# Shaping a minibinder for an acylglycerol kinase family protein

Let's begin with a phenylalanine. It sits on a helix of our target, an acylglycerol kinase family protein from Lactiplantibacillus pentosus, and our starting minibinder gathers leucines and aromatic rings around it.

The target sequence: MIAEYYIIINELAGSGHGKQVWETIKPILEQRQIHFEYRISEYAGHTIRLAAEYVKTIQRRPNITPVILVVGGDGTLNEALNGIMQVPQQDPIPIAYIPGGSGNDFARGLGMATDPEIALAQVLNNMRPRH

The starting binder: MRKYRLKVFKDEDGNPYFLTDDPKALLKLLRFYKEKGKGEDISIYDDEDDPDVVYIDFELDDEQ

In silico complex, binder last:
């Protein structure tokens, strides 16, 4: 199985911290030749629409595992999840998250990596075939 | 109080990364942390059979 990422980024999260995270990880994705496309979330509710449109229109292919990767704060992740849930899915798409906001109580509570390179490596290295 | 379980995946170092296919449970976990949930109301533990799987059990005062 090969992972293909749909990445939704809120660059404004954390007063611009999200942009710094994206600027750090995008070159790594390109250097490692990861298959991805991305969308920048530009306003409140935009992430909902981006996620909903993706799950509504995605075409599943053999040996390809789609992954939604959200980069932003807790609010960005909240919007993405609401968008995903607008569309019933028989084969749910895996969801990954890299914190890019400030005051991320969720990320701190779970002990998630805050270094964008480490967080990205965890996402990429653990996209192994699942049953 | 309602009880929730979220299944997530972890790396070789044992750190969870949010590769999950359960958006509903993840939304509830986000609410748990926004309400300043503490370690007493949350349990994080390994699956007995799959070394890559972690369960997060937590409770919310949720009437739906």
């Amino acid at each position: 199985m090969i992972a293909e990422y749909y990445i939704i980024i809120n660059e404004l999260a954390g007063s611009g911290h999200g942009k710094q995270v994206w600027e750090t990880i995008k070159p790594i994705l390109e250097q490692r030749q990861i298959h991805f496309e991305y969308r920048i979330s530009e306003y409140a509710g935009h992430t909902i629409r981006l996620a909903a449109e993706y799950v509504k229109t995605i075409q599943r292919r053999p040996n390809i595992t789609p992954v939604i990767l959200v980069v932003g704060g807790d609010g960005t992740l909240n919007e993405a999840l609401n968008g995903i849930m607008q569309v019933p899915q028989q084969d749910p798409i895996p969801i990954a998250y890299i914190p890019g906001g400030s005051g991320n109580d969720f990320a701190r509570g779970l002990g998630m990596a805050t270094d964008p390179e480490i967080a990205l490596a965890q996402v990429l290295n653990n996209m192994r075939p699942r049953h | 109080m309602r009880k929730y379980r979220l299944k997530v995946f972890k790396d070789e170092d044992g750190n969870p990364y949010f590769l999950t296919d359960d958006p509903k449970a993840l939304l509830k976990l986000l609410r748990f942390y926004k309400e300043k949930g503490k370690g007493e109301d949350i349990s994080i533990y390994d699956d007995e059979d799959d070394p890559d799987v972690v369960y997060i059990d937590f409770e919310l005062d949720d009437e739906q």

That phenylalanine is the target's F106. The binder's helix lies across it and reaches toward L77, L81 and M85, while the binder's second strand pairs with the target's backbone at I95. The binder has 64 residues, so any higher number belongs to the target.

The structures are all computed, and each change in binding reflects how a prediction rates that variant's interface, with nothing measured. Every trial mutates the best design so far, which we call the baseline.

## The strands and the loop beside them

Trial 1 makes F9->R, L19->V, P23->E and L30->F, and computed binding goes down. In the baseline, F9 grazes R130, L19 rests on P94, A96 and M127, P23 meets I84, M85 and I95, and L30 lies against F106. The variant has no reliable placement, so we cannot inspect its contacts. Putting a charge into the greasy patch around P23 is one plausible cost.

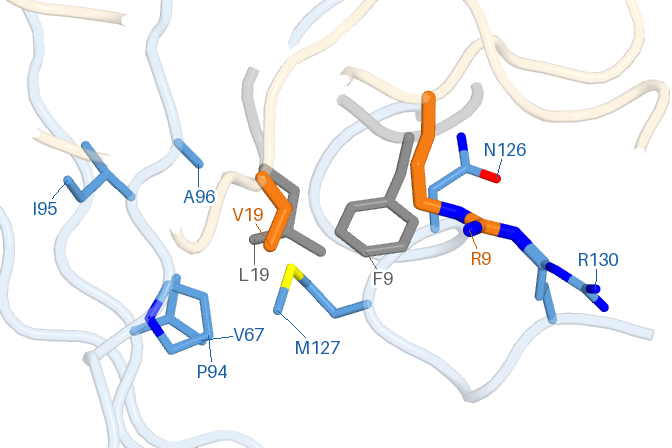
Binder mutations L19->V and F9->R with target P94, A96, M127 and R130; in the close-ups, old side chains are gray, new ones orange and target residues blue. These views use one predicted model apiece and draw its polar contacts as dashes; the text goes by what most predictions agree on, which may be fewer bonds.

Trial 2 tries Y17->H, P23->I, K24->A and D52->Q, and scores about level with the baseline. Histidine still touches Q122 and N126 but loses tyrosine's hydrogen bonds. Isoleucine trades I84 for L81, staying in nonpolar company, and alanine hardly reaches M85. Q52 gives up the salt bridges to R128 and R130, so those seem dispensable, unless another mutation compensates. We keep the starting design.

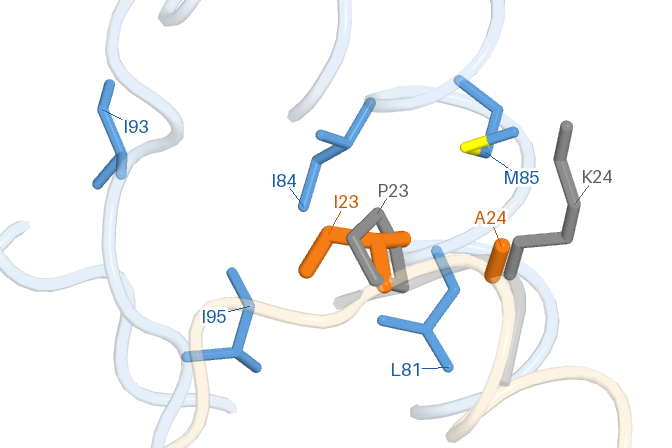
P23->I and K24->A, with target L81, I84, M85 and I95.

With D21->F, K38->P and D52->Q in trial 3, computed binding goes up sharply. The loop residue D21 only brushed P92 and I93, whereas phenylalanine settles against P92 and P94. Proline rings make good partners for an aromatic face, so this is an attractive explanation. It isn't isolated, though: P38 and Q52 make no lasting target contact but could influence the binder's loops. All three mutations enter the baseline.

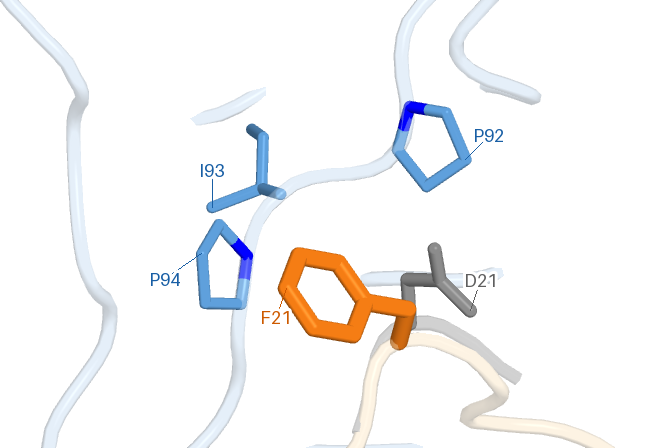
D21->F, with target P92, I93 and P94.

## The surface around F106

Trial 4 introduces F18->Y and L29->E, and scores far below the baseline. F18, on the second strand, was nestled among Y97, F106, A107, L110 and M112, while L29, on the helix, covered F106 and L110. No dependable bound arrangement emerges. Both mutations bring polar groups to a hydrophobic surface, and the cost of burying them may explain the drop.

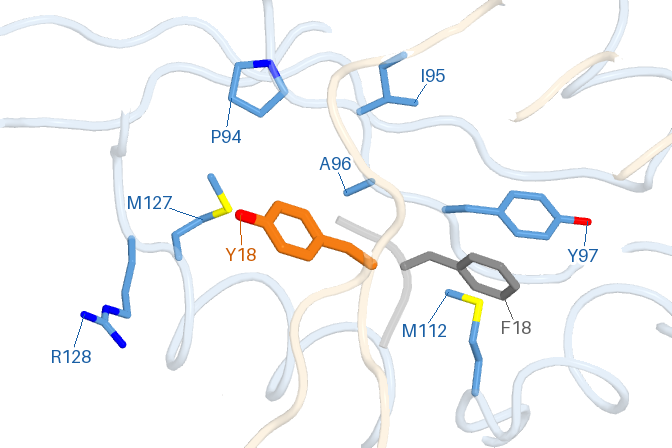
F18->Y, with target A96, Y97 and M112.

Next, trial 5 combines P16->S, L26->E, L27->Y and L30->M, and the variant is expected to be a much weaker binder. P16 had touched M112, and the three helix leucines together covered L77, N78, L81 and F106. Again the placement is uncertain. A carboxylate at 26 looks poorly suited to these nonpolar partners, but the other mutations may contribute.

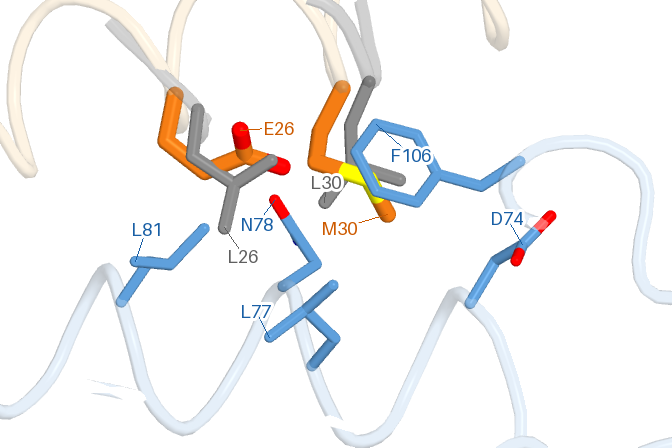
L30->M and L26->E, with target L77, N78, L81 and F106.

In trial 6, L30->Y and K34->L send computed binding steeply down. K34 had no persistent target contact, while L30 fitted against L77, N78 and F106. With no trustworthy structure we can only infer, but both aromatic replacements at 30 have now come in losing variants. This spot may prefer leucine's shape.

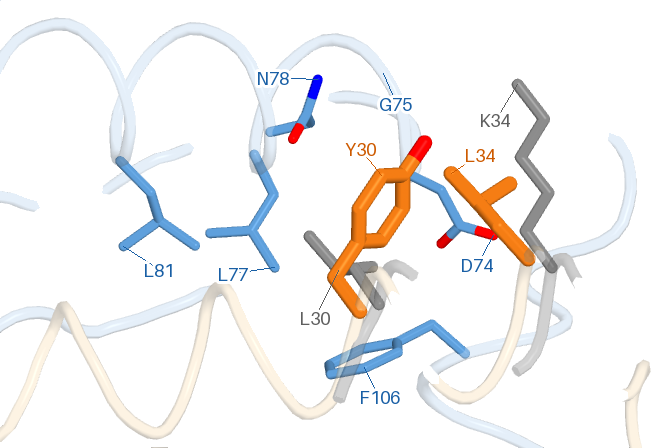
L30->Y and K34->L, with target L77, N78, L81 and F106.

Trial 7 pairs K24->Q with L27->E, and it scores well below the baseline. Glutamine touches M85 just as lysine did. The bigger difference is at 27, where leucine lay on N78 and L81 and glutamate meets M85 instead. Losing that nonpolar cover on L81 is a likely cost, and the binder's F18 also slips away from A107.

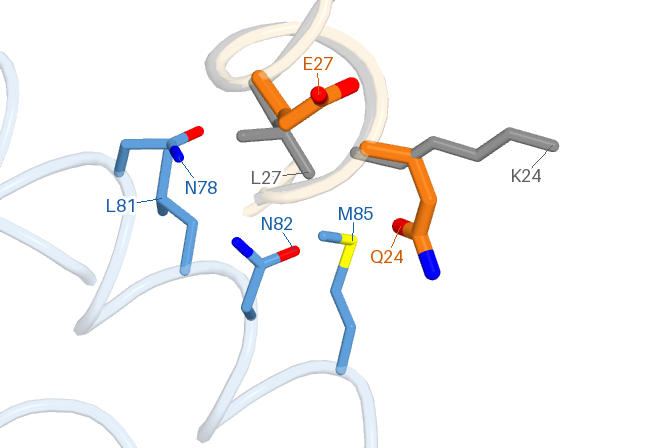
L27->E and K24->Q, with target N78, L81 and M85.

## The aromatic side chains

For trial 8 we have Y17->F, F21->K and Y33->F, giving what is expected to be a far weaker binder. F17 leaves Q122, V123 and N126 and only skims M112. K21 keeps P94 but lets go of P92. On the helix, F33 cannot make tyrosine's hydrogen bond to the D105 backbone, although its contacts extend to G109 and L110. Any of these could matter.

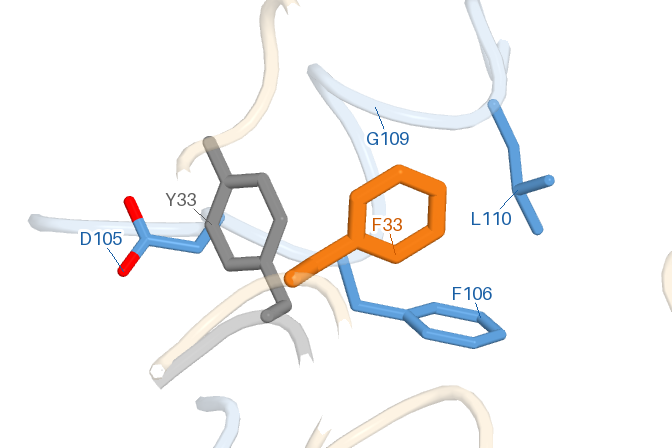
Y33->F, with target D105, F106, G109 and L110.

Trial 9 brings Y17->H, F18->H and L26->V, and computed binding falls a long way. H17 scarcely touches the target. H18 forms hydrogen bonds to Q122 and the Y97 backbone but abandons F106, A107 and L110, and the shorter V26 no longer reaches L77. The new polar contacts apparently cannot make up for what is lost.

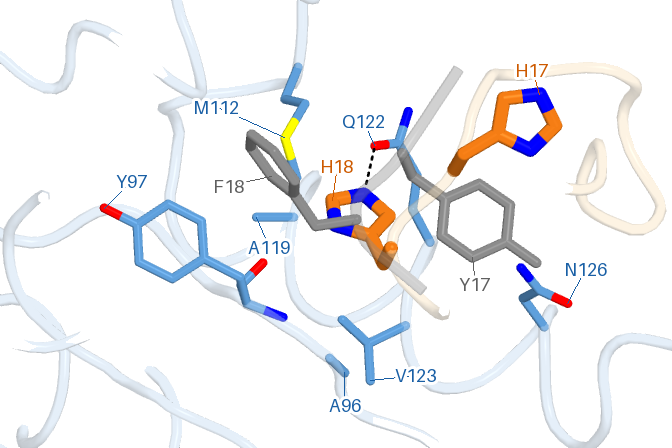
F18->H and Y17->H, with target Y97, M112, Q122 and V123.

Trial 10 repeats Y17->F and F21->K alone, and scores far below the baseline, so trial 8's mutation at 33 isn't needed for a large drop. This time F17 stays on Q122 and N126, losing V123, while K21 again loses P92. Since a histidine at 17 came without a net penalty in trial 2, suspicion leans toward the missing ring at 21.

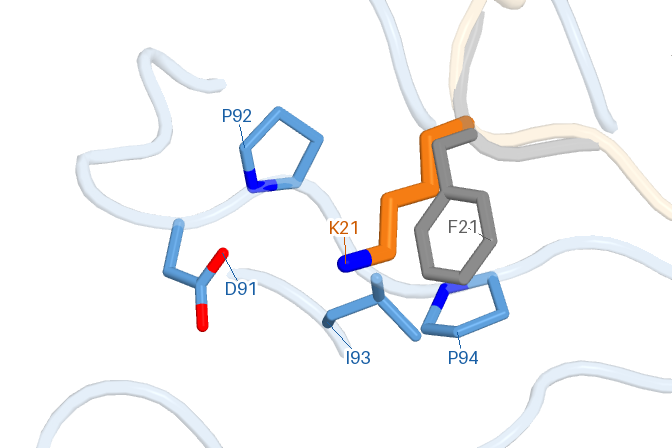
F21->K, with target P92, I93 and P94.

Trial 11 makes F18->I and K36->N, and the result is expected to be a stronger binder. Isoleucine gives up A107 and L110, keeps Y97, F106 and M112, and adds a backbone hydrogen bond with Y97. The binder's I56 now touches L110. Branched isoleucine suits a strand and may improve the pairing while keeping the patch hydrophobic. Position 36 has no regular target contact either way, though an indirect effect is possible. Both mutations are carried forward.

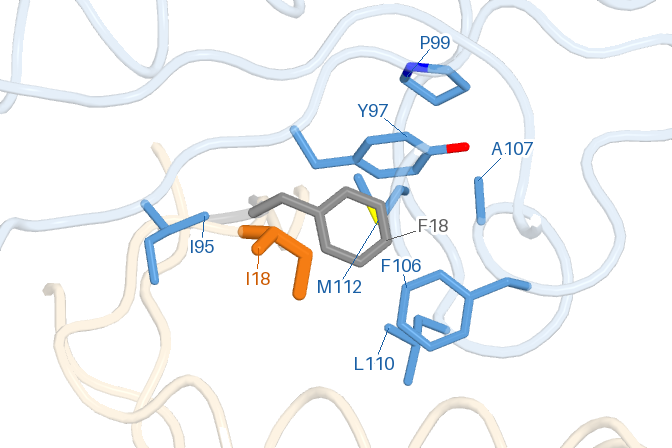
F18->I, with target Y97, F106, L110 and M112.

## The helix and its neighboring strand

In trial 12, K24->E, L27->Y and L30->Q take computed binding down substantially. E24 still meets M85, and Y27 moves from N78 toward M85 while keeping L81. Q30 gains hydrogen bonds to N78 and the D74 backbone, but both it and the binder's L26 lose L77. This suggests that covering L77 is worth more than those bonds, although F21 also loses P92.

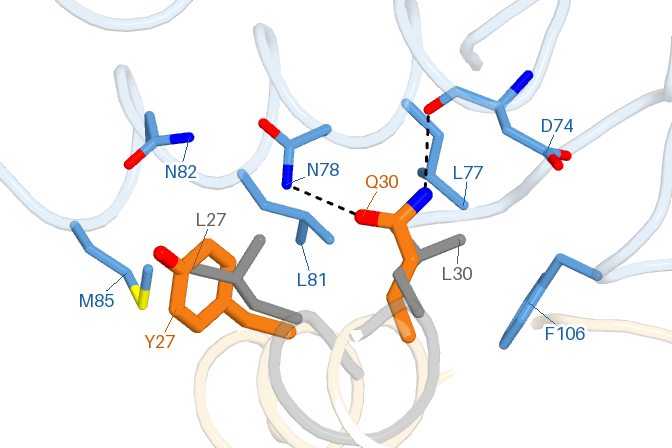
L30->Q and L27->Y, with target D74, L77, N78, L81 and M85.

The variant in trial 13, with P16->Q, P23->T and P38->T, scores far below the baseline. P16 had rested on G111, whereas glutamine merely brushes that area. T23 exchanges I95 for L81, and T38 comes closer to G109. The binder's L26 and L27 lose L77 and N78 respectively, so removing three backbone-restraining prolines may have shifted the helix.

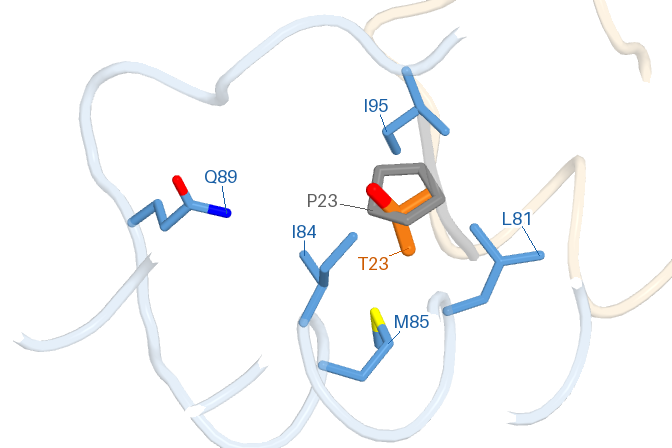
P23->T, with target L81, I84, M85 and I95.

Trial 14 uses P16->L, I18->L, L26->M and L27->A, and we expect a much weaker binder. L16 touches L110 and forms a backbone hydrogen bond with G111, while L18 keeps isoleucine's partners. On the helix, M26 loses L77, and A27 swaps N78 for M85. Every new side chain is nonpolar, so shape seems to matter as well as greasiness.

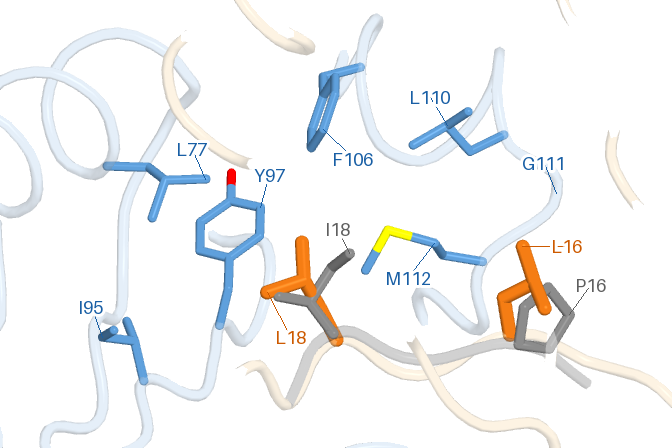
I18->L and P16->L, with target Y97, F106, L110 and G111.

## The rim of the interface

With F9->Q, K24->W and L29->I, trial 15 scores below the baseline. On the first strand, F9 had only grazed N126, and glutamine now lies against R130 and hydrogen-bonds to its backbone. Tryptophan finds only M85, as lysine did. I29 keeps F106 but loses L110, and the binder's L19 trades M127 for P129. Those losses may outweigh the new bond.

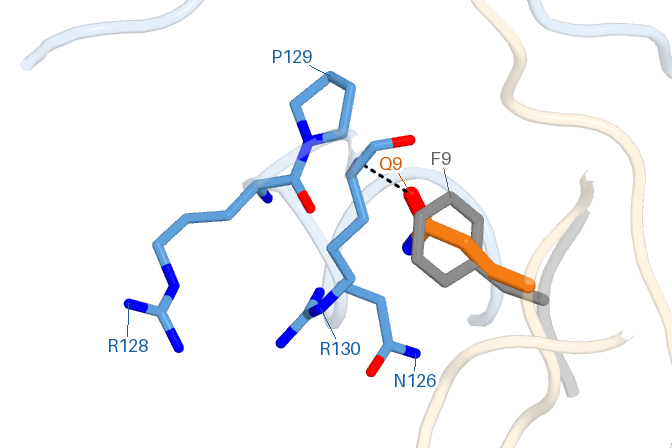
F9->Q, with target N126, P129 and R130.

Trial 16 tries P16->K, L29->I and Y33->M, and computed binding goes down markedly. K16 makes hydrogen bonds to the backbone at L110 and G111. I29 again misses L110, and M33 keeps tyrosine's neighbors without its bond to G109. The binder's I18 and L19 also lose their packing against Y97 and A96, hinting that the strand sits less well.

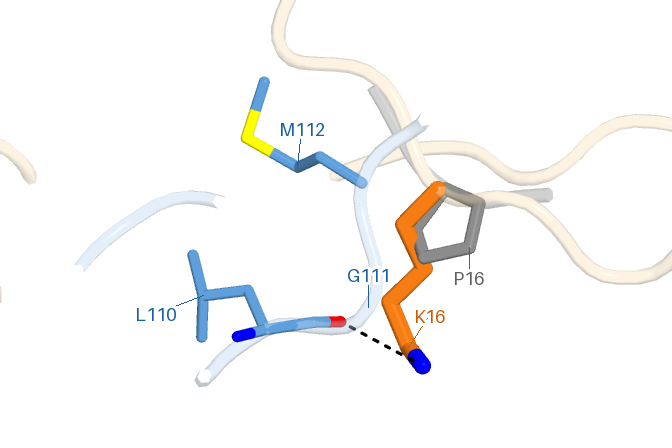
P16->K, with target L110, G111 and M112.

Trial 17 combines V8->T, F9->M, N15->K and Y33->Q, and is expected to be a stronger binder. T8 stays out of steady contact, like valine before it. Flexible M9 reaches M127 and R130, and K15 rests on A113, where their predecessors hardly met the target. Q33 gives up tyrosine's packing and its bond to G109 for a hydrogen bond to the F106 backbone. The binder's K7 also engages H131. A better grip on the rim may explain the gain, though no mutation can take sole credit. All four are kept.

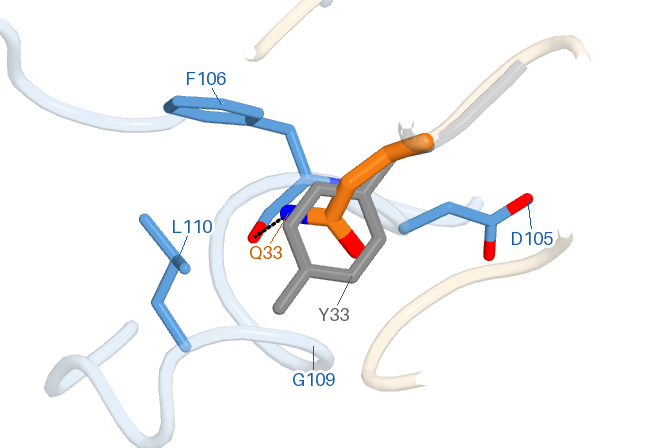
Y33->Q, with target D105, F106, G109 and L110.

## What the target asks of a binder

The best design overall is the one from trial 17, which also carries the mutations of trials 3 and 11. It scores far above the start, and its interface is predicted with confidence.

The final sequence: MRKYRLKTMKDEDGKPYILTFDPKALLKLLRFQKENGPGEDISIYDDEDDPQVVYIDFELDDEQ

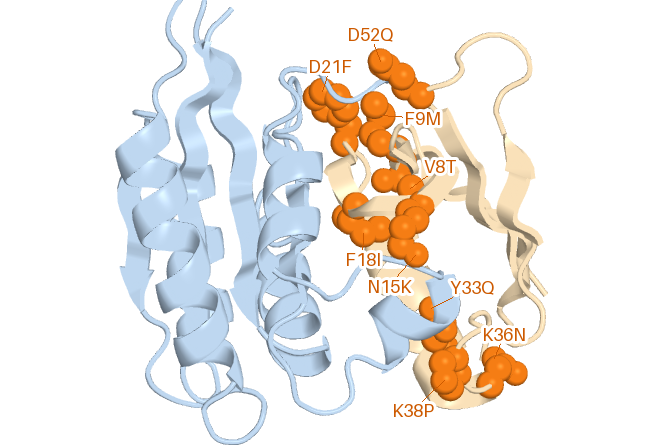
The final complex, with the target pale blue, the binder pale orange and side chains that differ from the start as orange spheres.

The predictions favor a hydrophobic center. On the binder's helix, that means leucines at 26, 27, 29 and 30, together covering the target's L77, L81, F106 and L110, and a nonpolar residue at 23 beside M85 and I95. On the second strand, they favor backbone pairing at 20, isoleucine at 18 against Y97, F106 and M112, and keeping proline at 16. In the adjoining loop, they favor an aromatic ring at 21 against P92 and P94.

The rim appears more accommodating, with methionine at 9 toward M127 and R130, lysine at 15 by A113, and glutamine at 33 bonding to the target's backbone. The original salt bridges at 52 seem optional.

Because mutations came in groups, these preferences remain inferences. Still, the predictions argue against charged or polar groups in the hydrophobic center, against reshaping the helix leucines, and against giving up close nonpolar packing to gain a hydrogen bond.